Side-chain substitutions in a nanobody directed at a Pedobacter histidine kinase domain

The target is the signal transduction histidine kinase dimerisation/phosphoacceptor domain-containing protein from Pedobacter, represented by this sequence: MDRIEDRLLSMISHQVRRYLGNIKGIFIVIDASEPEEAAFAEMKGVLRESIECLEESIRRMEKELKDKIGAKN

The starting nanobody, numbered sequentially and not by an antibody scheme, is: QVQLQESGGGLVQAGGSLRLSCAASGGITNFILMAWFRQAPGKAREFAAGISLDGSYTDYEDSVKGRFTISRDNAKNTMYLQMNSLKPEDTAVYYCAAGYNVDYELISEEPSYHYWGKGTQVTVSS

Predicted complex (target, then binder):
Amino acid sequence: MDRIEDRLLSMISHQVRRYLGNIKGIFIVIDASEPEEAAFAEMKGVLRESIECLEESIRRMEKELKDKIGAKN
Amino acid sequence: QVQLQESGGGLVQAGGSLRLSCAASGGITNFILMAWFRQAPGKAREFAAGISLDGSYTDYEDSVKGRFTISRDNAKNTMYLQMNSLKPEDTAVYYCAAGYNVDYELISEEPSYHYWGKGTQVTVSS
């Protein structure tokens, strides 16, 4: 039975899943497109944005966790 | 660049019907998920209805189930929201959203969507 650690891990996983699902979907659409090169060129921007949002989300979660751990001590 | 344009909003009496349309253009438009969100005055924007690319997955906010029907015509790159039995509580700006998220469980989440329309006003009078 996992408690607080499982809840925190679930929170992190859900925020990561949001942007990871976007990134995976963009590659699926590119792979299904003809020509792939043109689809990649068109979708590069939304792909970059999704990666940047994921990175920012991870930084925010890390800061929140560090702040809570620091306040706990 | 992908653009989403809503239409079909307006003023309608309670019990009436409206059909909203969202036309997509200007890029790759085979969105994995499309949805309608709505924002009532003074409230946060909330999910109303969503639909997957092939129409096999749909989801609705509880308050609109049975009254609203979402559909899409991929040949026209257009999504629709048929709104029946309208109530004053349905008064809101309705936003079209489109994205590529593969996780259908996240259909009601705003981060699942990359593109948003400017919104169309729906006003339901008693």

All structures and binding effects described here are predicted by computation, and none is measured in the laboratory.

The first design combines I28->H, V102->Y, E109->K and Y115->M and is a much poorer predicted binder than the starting nanobody, which remains the reference. No reliable complex emerges, so only the original contacts offer clues. Binder I28 rests on target A39, E42 and M43, and binder Y115 on target V46. Binder V102 forms a backbone hydrogen bond with target G21, where a tyrosine may be too bulky, and lysine at 109 turns a salt bridge with target R18 into a likely repulsion.

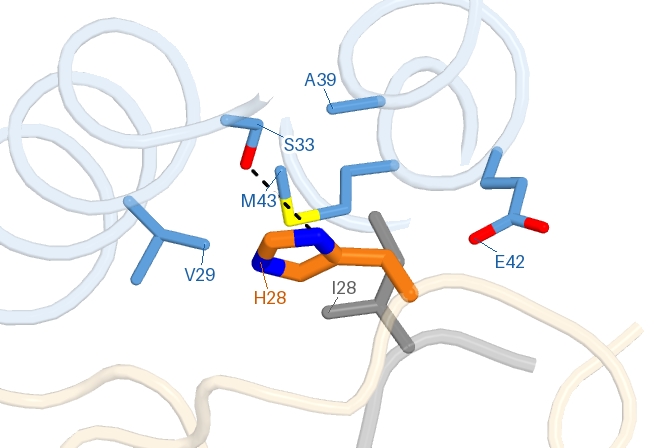
I28->H near target V29, A39, E42 and M43, with the old side chain gray, the new one orange and target residues blue. Only one of the repeated predictions is pictured each time, with dashes for its possible hydrogen bonds; the discussion ignores those that don't recur across predictions.

With I32->P, L33->P and S52->N, the design is a comparable predicted binder and is not kept. Proline at 32, in CDR1, retains the contact with target G25 and adds V29, but binder I28 loses its backbone hydrogen bond to target E42, so gains and losses may cancel. Positions 33 and 52 have no persistent contact before or after.

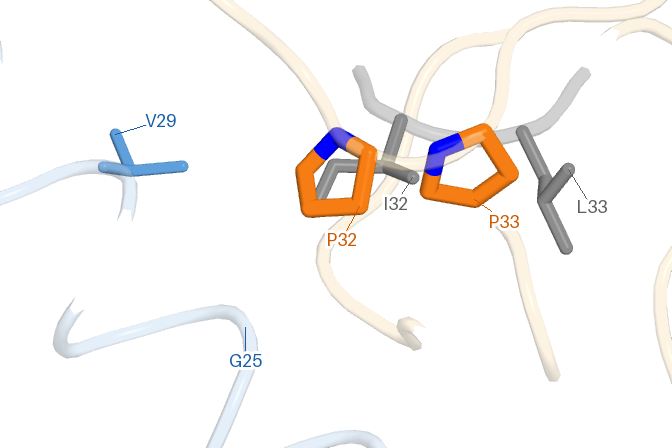
I32->P and L33->P with target G25 and V29.

N30->G with Y113->F likewise leaves predicted binding unchanged, and the reference stands. Binder residue 30 only grazes target V29 in either form, and residue 113 stays out of the interface.

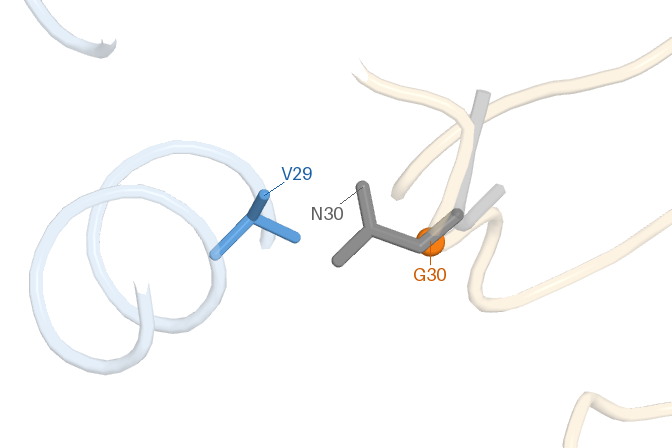
N30->G beside target V29.

Pairing E109->L with Y115->F gives a poorer predicted binder, with no dependable binding arrangement. Leucine cannot reproduce the salt bridge to target R18, and phenylalanine removes the hydroxyl from the ring beside target V46. Either could be responsible.

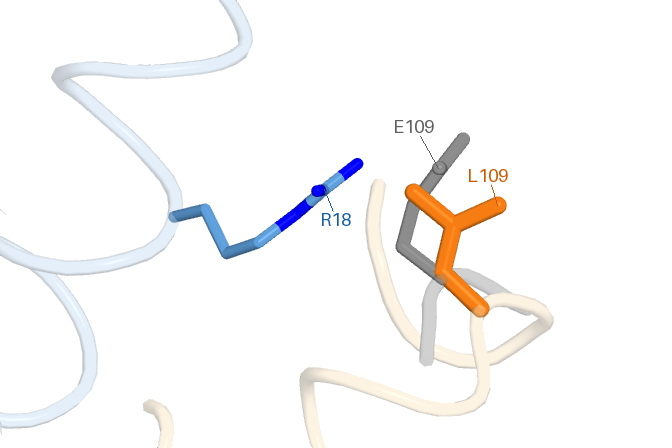
E109->L beside target R18.

The design carrying I32->M, E105->S, S112->A and H114->L is neither a better nor a poorer predicted binder and is set aside. Methionine at 32 moves from target G25 to target I28, and serine at 105 replaces a salt bridge to target R17 with a hydrogen bond. Leucine at 114 gives up the histidine's hydrogen bond to target S50 and, like alanine at 112, makes only glancing contacts. Binder E109 also loses its salt bridge, suggesting that individual ion pairs can be spared.

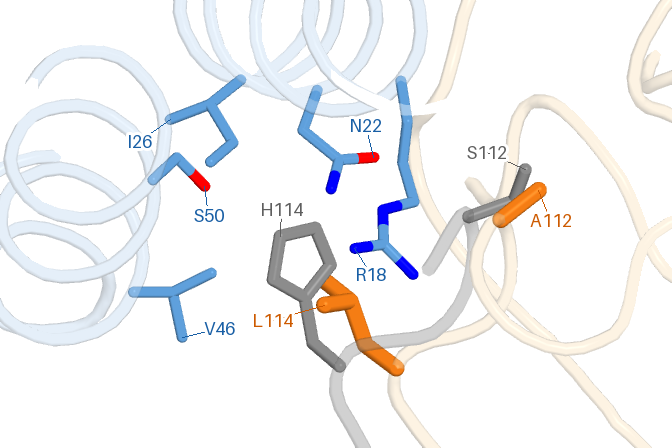
H114->L and S112->A among target R18, N22, I26, V46 and S50.

N30->G, Y100->F and S112->I together yield an equivalent predicted binder, so the reference is retained. Phenylalanine at 100, in CDR3, covers the same target G25, I26, V29 and M43 as tyrosine, implying that this nonpolar patch needs no hydroxyl. Positions 30 and 112 remain peripheral.

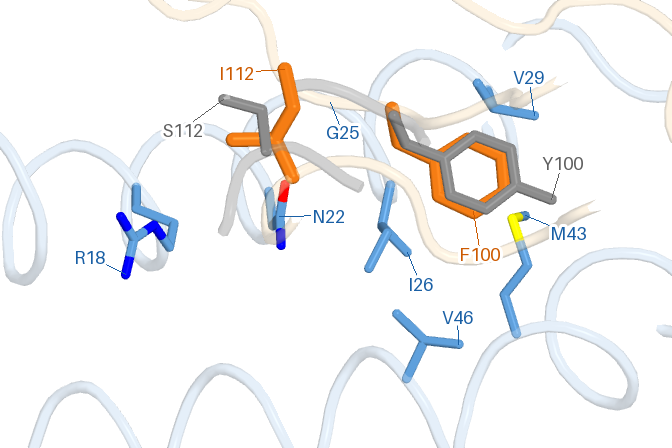
Y100->F and S112->I with target N22, G25, I26, V29 and M43.

Introducing G27->H and D103->I makes the nanobody a poorer predicted binder, and its placement becomes uncertain. Isoleucine cannot form the salt bridge that binder D103 makes with target R17. Histidine adds bulk where the glycine just brushes target E42, and may also restrict the CDR1 backbone.

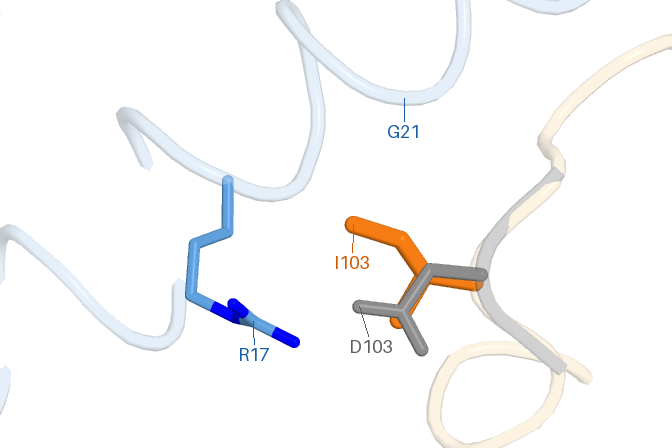
D103->I near target R17 and G21.

The combination of L106->F and H114->L is a better predicted binder and becomes the reference. Phenylalanine at 106 keeps contact with target R17 and R18 and extends to H14, as suits a flat ring lying against long side chains. Leucine at 114 exchanges contacts with polar target N22 and S50 for nonpolar I26 and V46. Binder E109 gains a hydrogen bond to target H14, while D103 loses its salt bridge. Broader hydrophobic contact plausibly explains the gain, although H114->L brings no net benefit in its earlier combination.

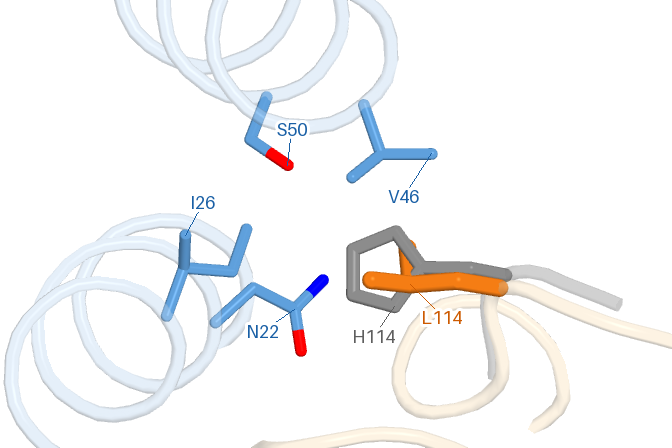
H114->L among target N22, I26, V46 and S50.

A much poorer predicted binder results from I32->M, F106->Y, P111->D and L114->R. Aspartate at 111 forms a salt bridge with target R18, and arginine at 114 another with target E49. However, residue 111 loses target Y19 and its backbone hydrogen bond to N22, residue 114 leaves target I26, and tyrosine at 106 shifts from target H14 and R18 toward S13. Methionine at 32 again leaves target G25. The new ion pairs apparently cannot compensate for the lost fit.

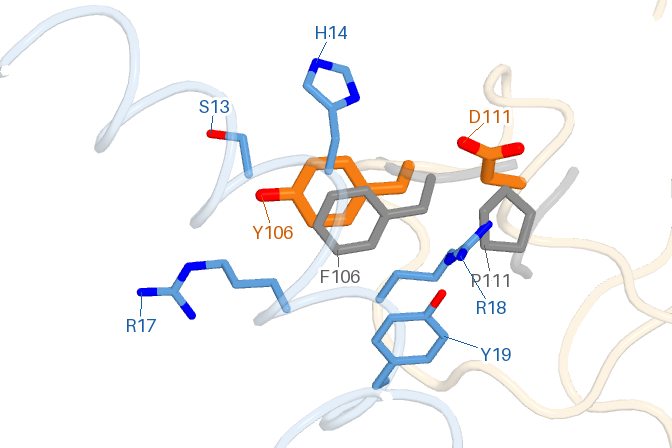
F106->Y and P111->D with target S13, H14, R17, R18 and Y19.

The design with G27->S, P111->L and Y115->W is also a far poorer predicted binder. Leucine at 111 preserves the proline's contacts, which directs suspicion elsewhere. Tryptophan at 115 no longer rests on target V46, and serine at 27 hydrogen-bonds to target E42 while binder I28 loses its backbone bond to that residue. These changes only partly explain so large a decline.

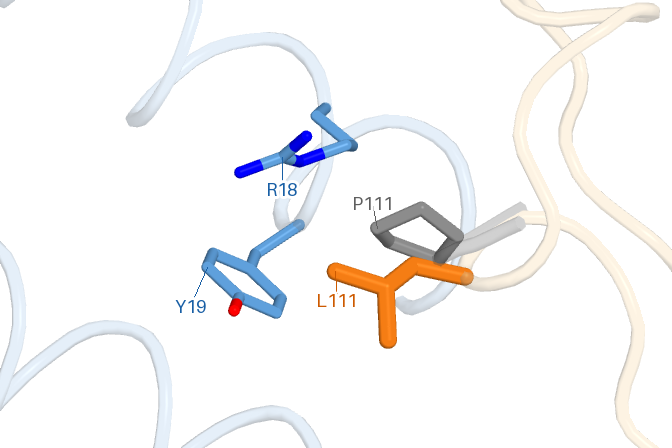
P111->L against target R18 and Y19.

With E109->Q and S112->N, the nanobody is a poorer predicted binder. Uncharged glutamine loses both the salt bridge to target R18 and the hydrogen bond to H14, and asparagine at 112 adds no firm contact. Binder P111 also disengages from target Y19 and N22, and L114 from target I26, suggesting that this stretch of CDR3 loosens as a whole.

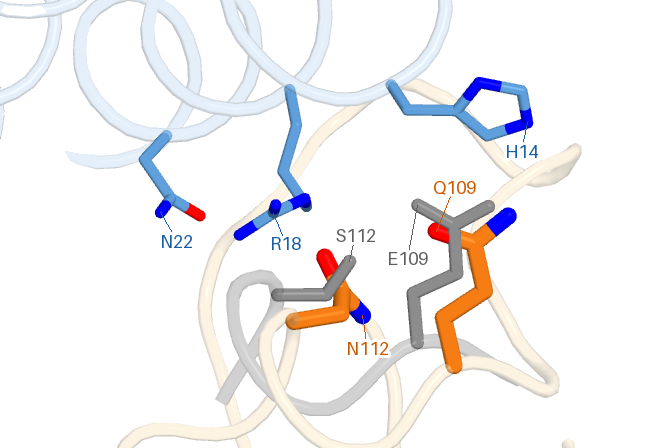
E109->Q and S112->N near target H14, R18 and N22.

I28->T, E105->K, P111->V and S112->G produce a similar predicted binder, and the reference is unchanged. Threonine at 28 adds a side-chain hydrogen bond to target E42 and trades A39 for V29. Lysine at 105 lies along target S13 and R17 without a salt bridge, valine at 111 engages only target R18, and glycine at 112 makes no lasting contact. Binder E109 loses its polar bonds but D103 regains target R17, so the effects may offset one another.

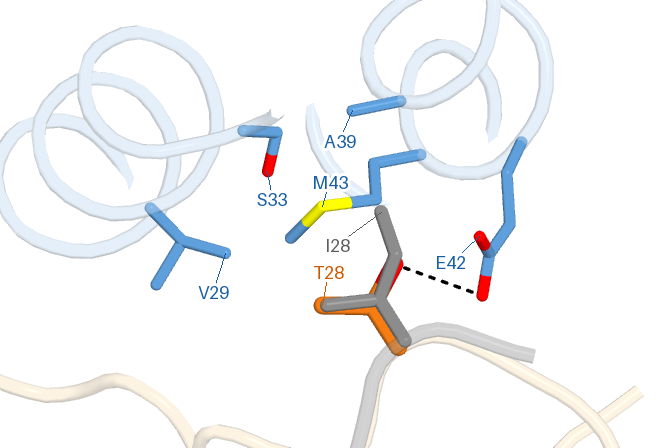
I28->T among target V29, A39, E42 and M43.

Combining N30->R, I32->F, E109->D and S112->A gives a better predicted binder, which is adopted as the reference. Where isoleucine at 32 meets only target G25, phenylalanine spans target G25, I28 and V29. Glycine leaves a shallow space on a helix that a ring can cover, making this the likeliest source of the gain, though it is not isolated. Aspartate at 109 keeps the salt bridge to target R18 but no longer bonds to H14. Arginine at 30 and alanine at 112 show little interaction.

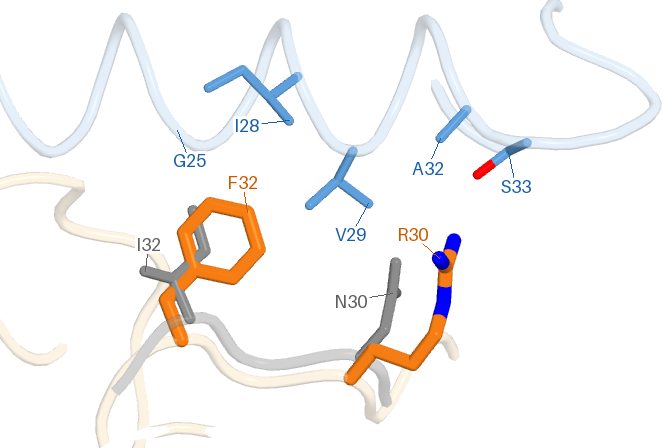
I32->F and N30->R near target G25, I28 and V29.

G26->Y, I28->L, N101->I and D103->T make a much poorer predicted binder, for which no credible complex is obtained. In the reference, binder N101 hydrogen-bonds to target N22 and to the backbone of R18, which an isoleucine side chain cannot do. Binder D103 is only marginally engaged here, but the substitutions at 26 and 28 could also disturb CDR1 beside target E42.

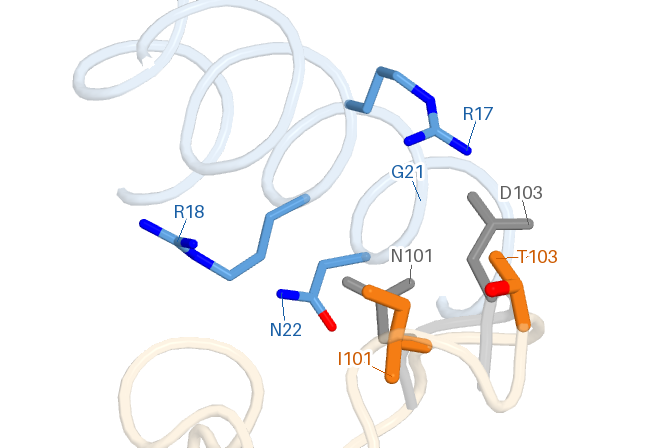
N101->I and D103->T with target R17, R18, G21 and N22.

The pair F32->Y and L114->V gives a poorer predicted binder. Tyrosine at 32 keeps all the phenylalanine's contacts, whereas the shorter valine at 114 retains target V46 but loses N22 and I26. Insufficient reach at 114 is the more evident explanation, although a cost from the added hydroxyl remains possible.

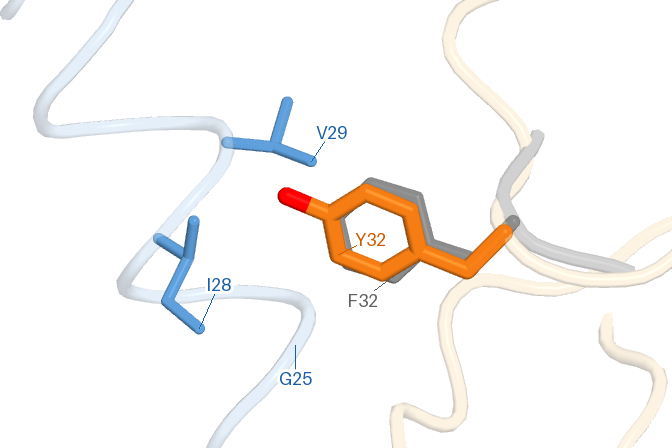
F32->Y over target G25, I28 and V29.

Substituting R30->L, N101->Y and P111->T leaves a far poorer predicted binder with no well-defined position on the target. Residue 30 has no contact to lose, and threonine may alter the loop where proline meets target R18 and Y19. Tyrosine at 101 is probably too large to reproduce the asparagine's hydrogen bonds close to the helix.

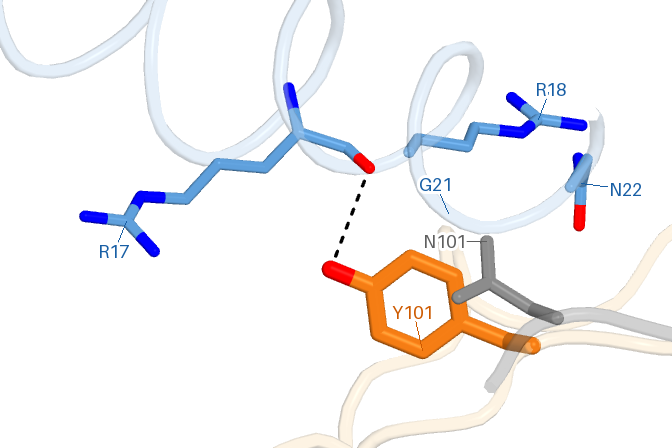
N101->Y near target R17, R18, G21 and N22.

The design bearing Y100->F, Y104->L and P111->K is a better predicted binder and takes over as the reference. Phenylalanine at 100 still covers target G25, V29 and M43, and residue 104 stays clear of the target. Lysine at 111 keeps the contacts with target R18 and Y19, presumably through its aliphatic portion, along with the backbone bond to N22. Apart from a restored salt bridge between binder D103 and target R17, the contacts offer little explanation for the gain.

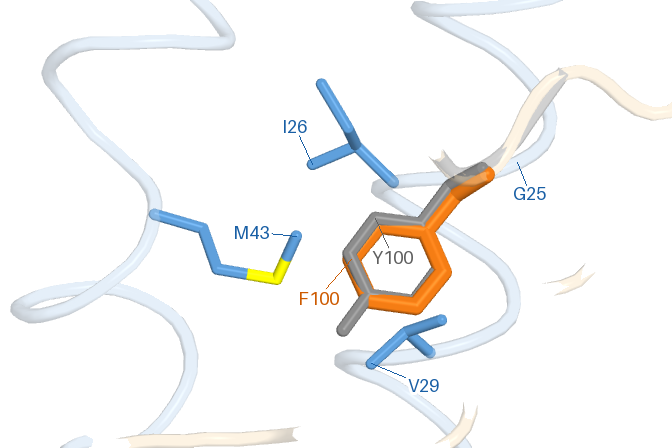
Y100->F against target G25, I26, V29 and M43.

Reverting with D109->E and K111->P gives an essentially equal predicted binder, and the reference is kept. Glutamate holds target R18 and recovers the hydrogen bond to H14, proline matches the lysine's contacts, and the salt bridge from binder D103 lapses. Neither lysine nor that bridge therefore seems necessary for the preceding gain.

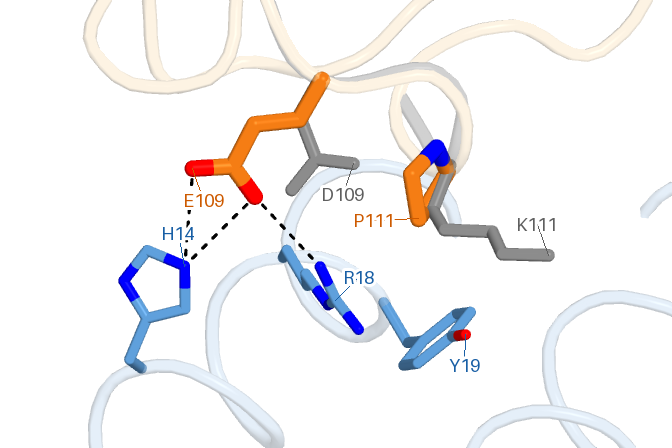
K111->P and D109->E with target H14, R18 and Y19.

With N101->S, V102->A and Y115->F, the design is a much poorer predicted binder. Serine loses the hydrogen bonds to target R18 and N22. Alanine keeps the backbone bond to target G21 but lacks the valine's side-chain contact with G21 and K24, and phenylalanine at 115 drifts from target V46. Binder K111 also lets go of target Y19 and N22, consistent with an unseated CDR3.

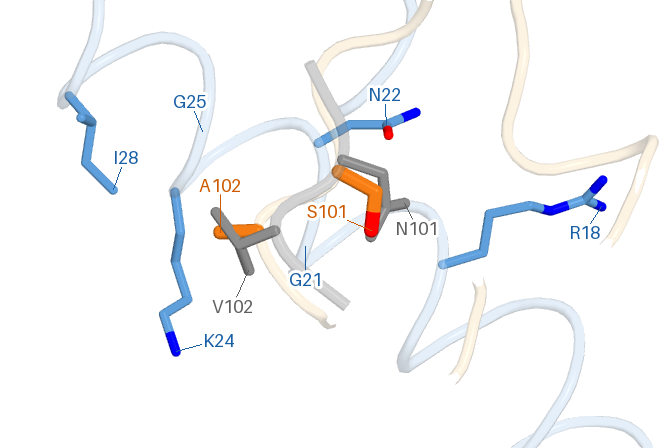
V102->A and N101->S near target R18, G21, N22 and K24.

The best design overall carries N30->R, I32->F, Y100->F, Y104->L, L106->F, E109->D, P111->K, S112->A and H114->L. It is a much better predicted binder than the starting nanobody, and its interface is modelled with confidence.

Its sequence is: QVQLQESGGGLVQAGGSLRLSCAASGGITRFFLMAWFRQAPGKAREFAAGISLDGSYTDYEDSVKGRFTISRDNAKNTMYLQMNSLKPEDTAVYYCAAGFNVDLEFISDEKAYLYWGKGTQVTVSS

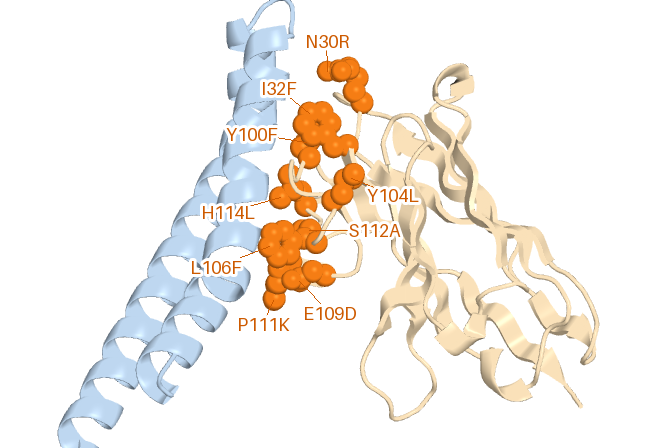
The whole final complex, with the target pale blue, the binder pale orange and side chains that differ from the start as orange spheres.

The predictions favor hydrophobic cover of the target's helices around a polar anchor, although the substitutions come in groups and the role of each position is inferred. The anchor is binder N101, bonded to target N22 and the R18 backbone, with V102 alongside against target G21 and K24. The favored cover is phenylalanine at 32 and 100 over target G25 and V29, phenylalanine at 106 against target R17 and R18, and leucine at 114 reaching target I26 and V46. Binder Y115 rests on target V46, and isoleucine or threonine at 28 sits beside target E42.

Acidic residues at 103, 105 and 109 complement target R17 and R18. Individual salt bridges can lapse, but aspartate or glutamate is preferred at 109. Position 111 accepts proline or lysine against target R18 and Y19, while 30 and 112 make little contact. The predictions argue against replacing binder G27, N101, V102 or Y115, shortening the side chain at 114, or giving up close nonpolar contact for additional ion pairs.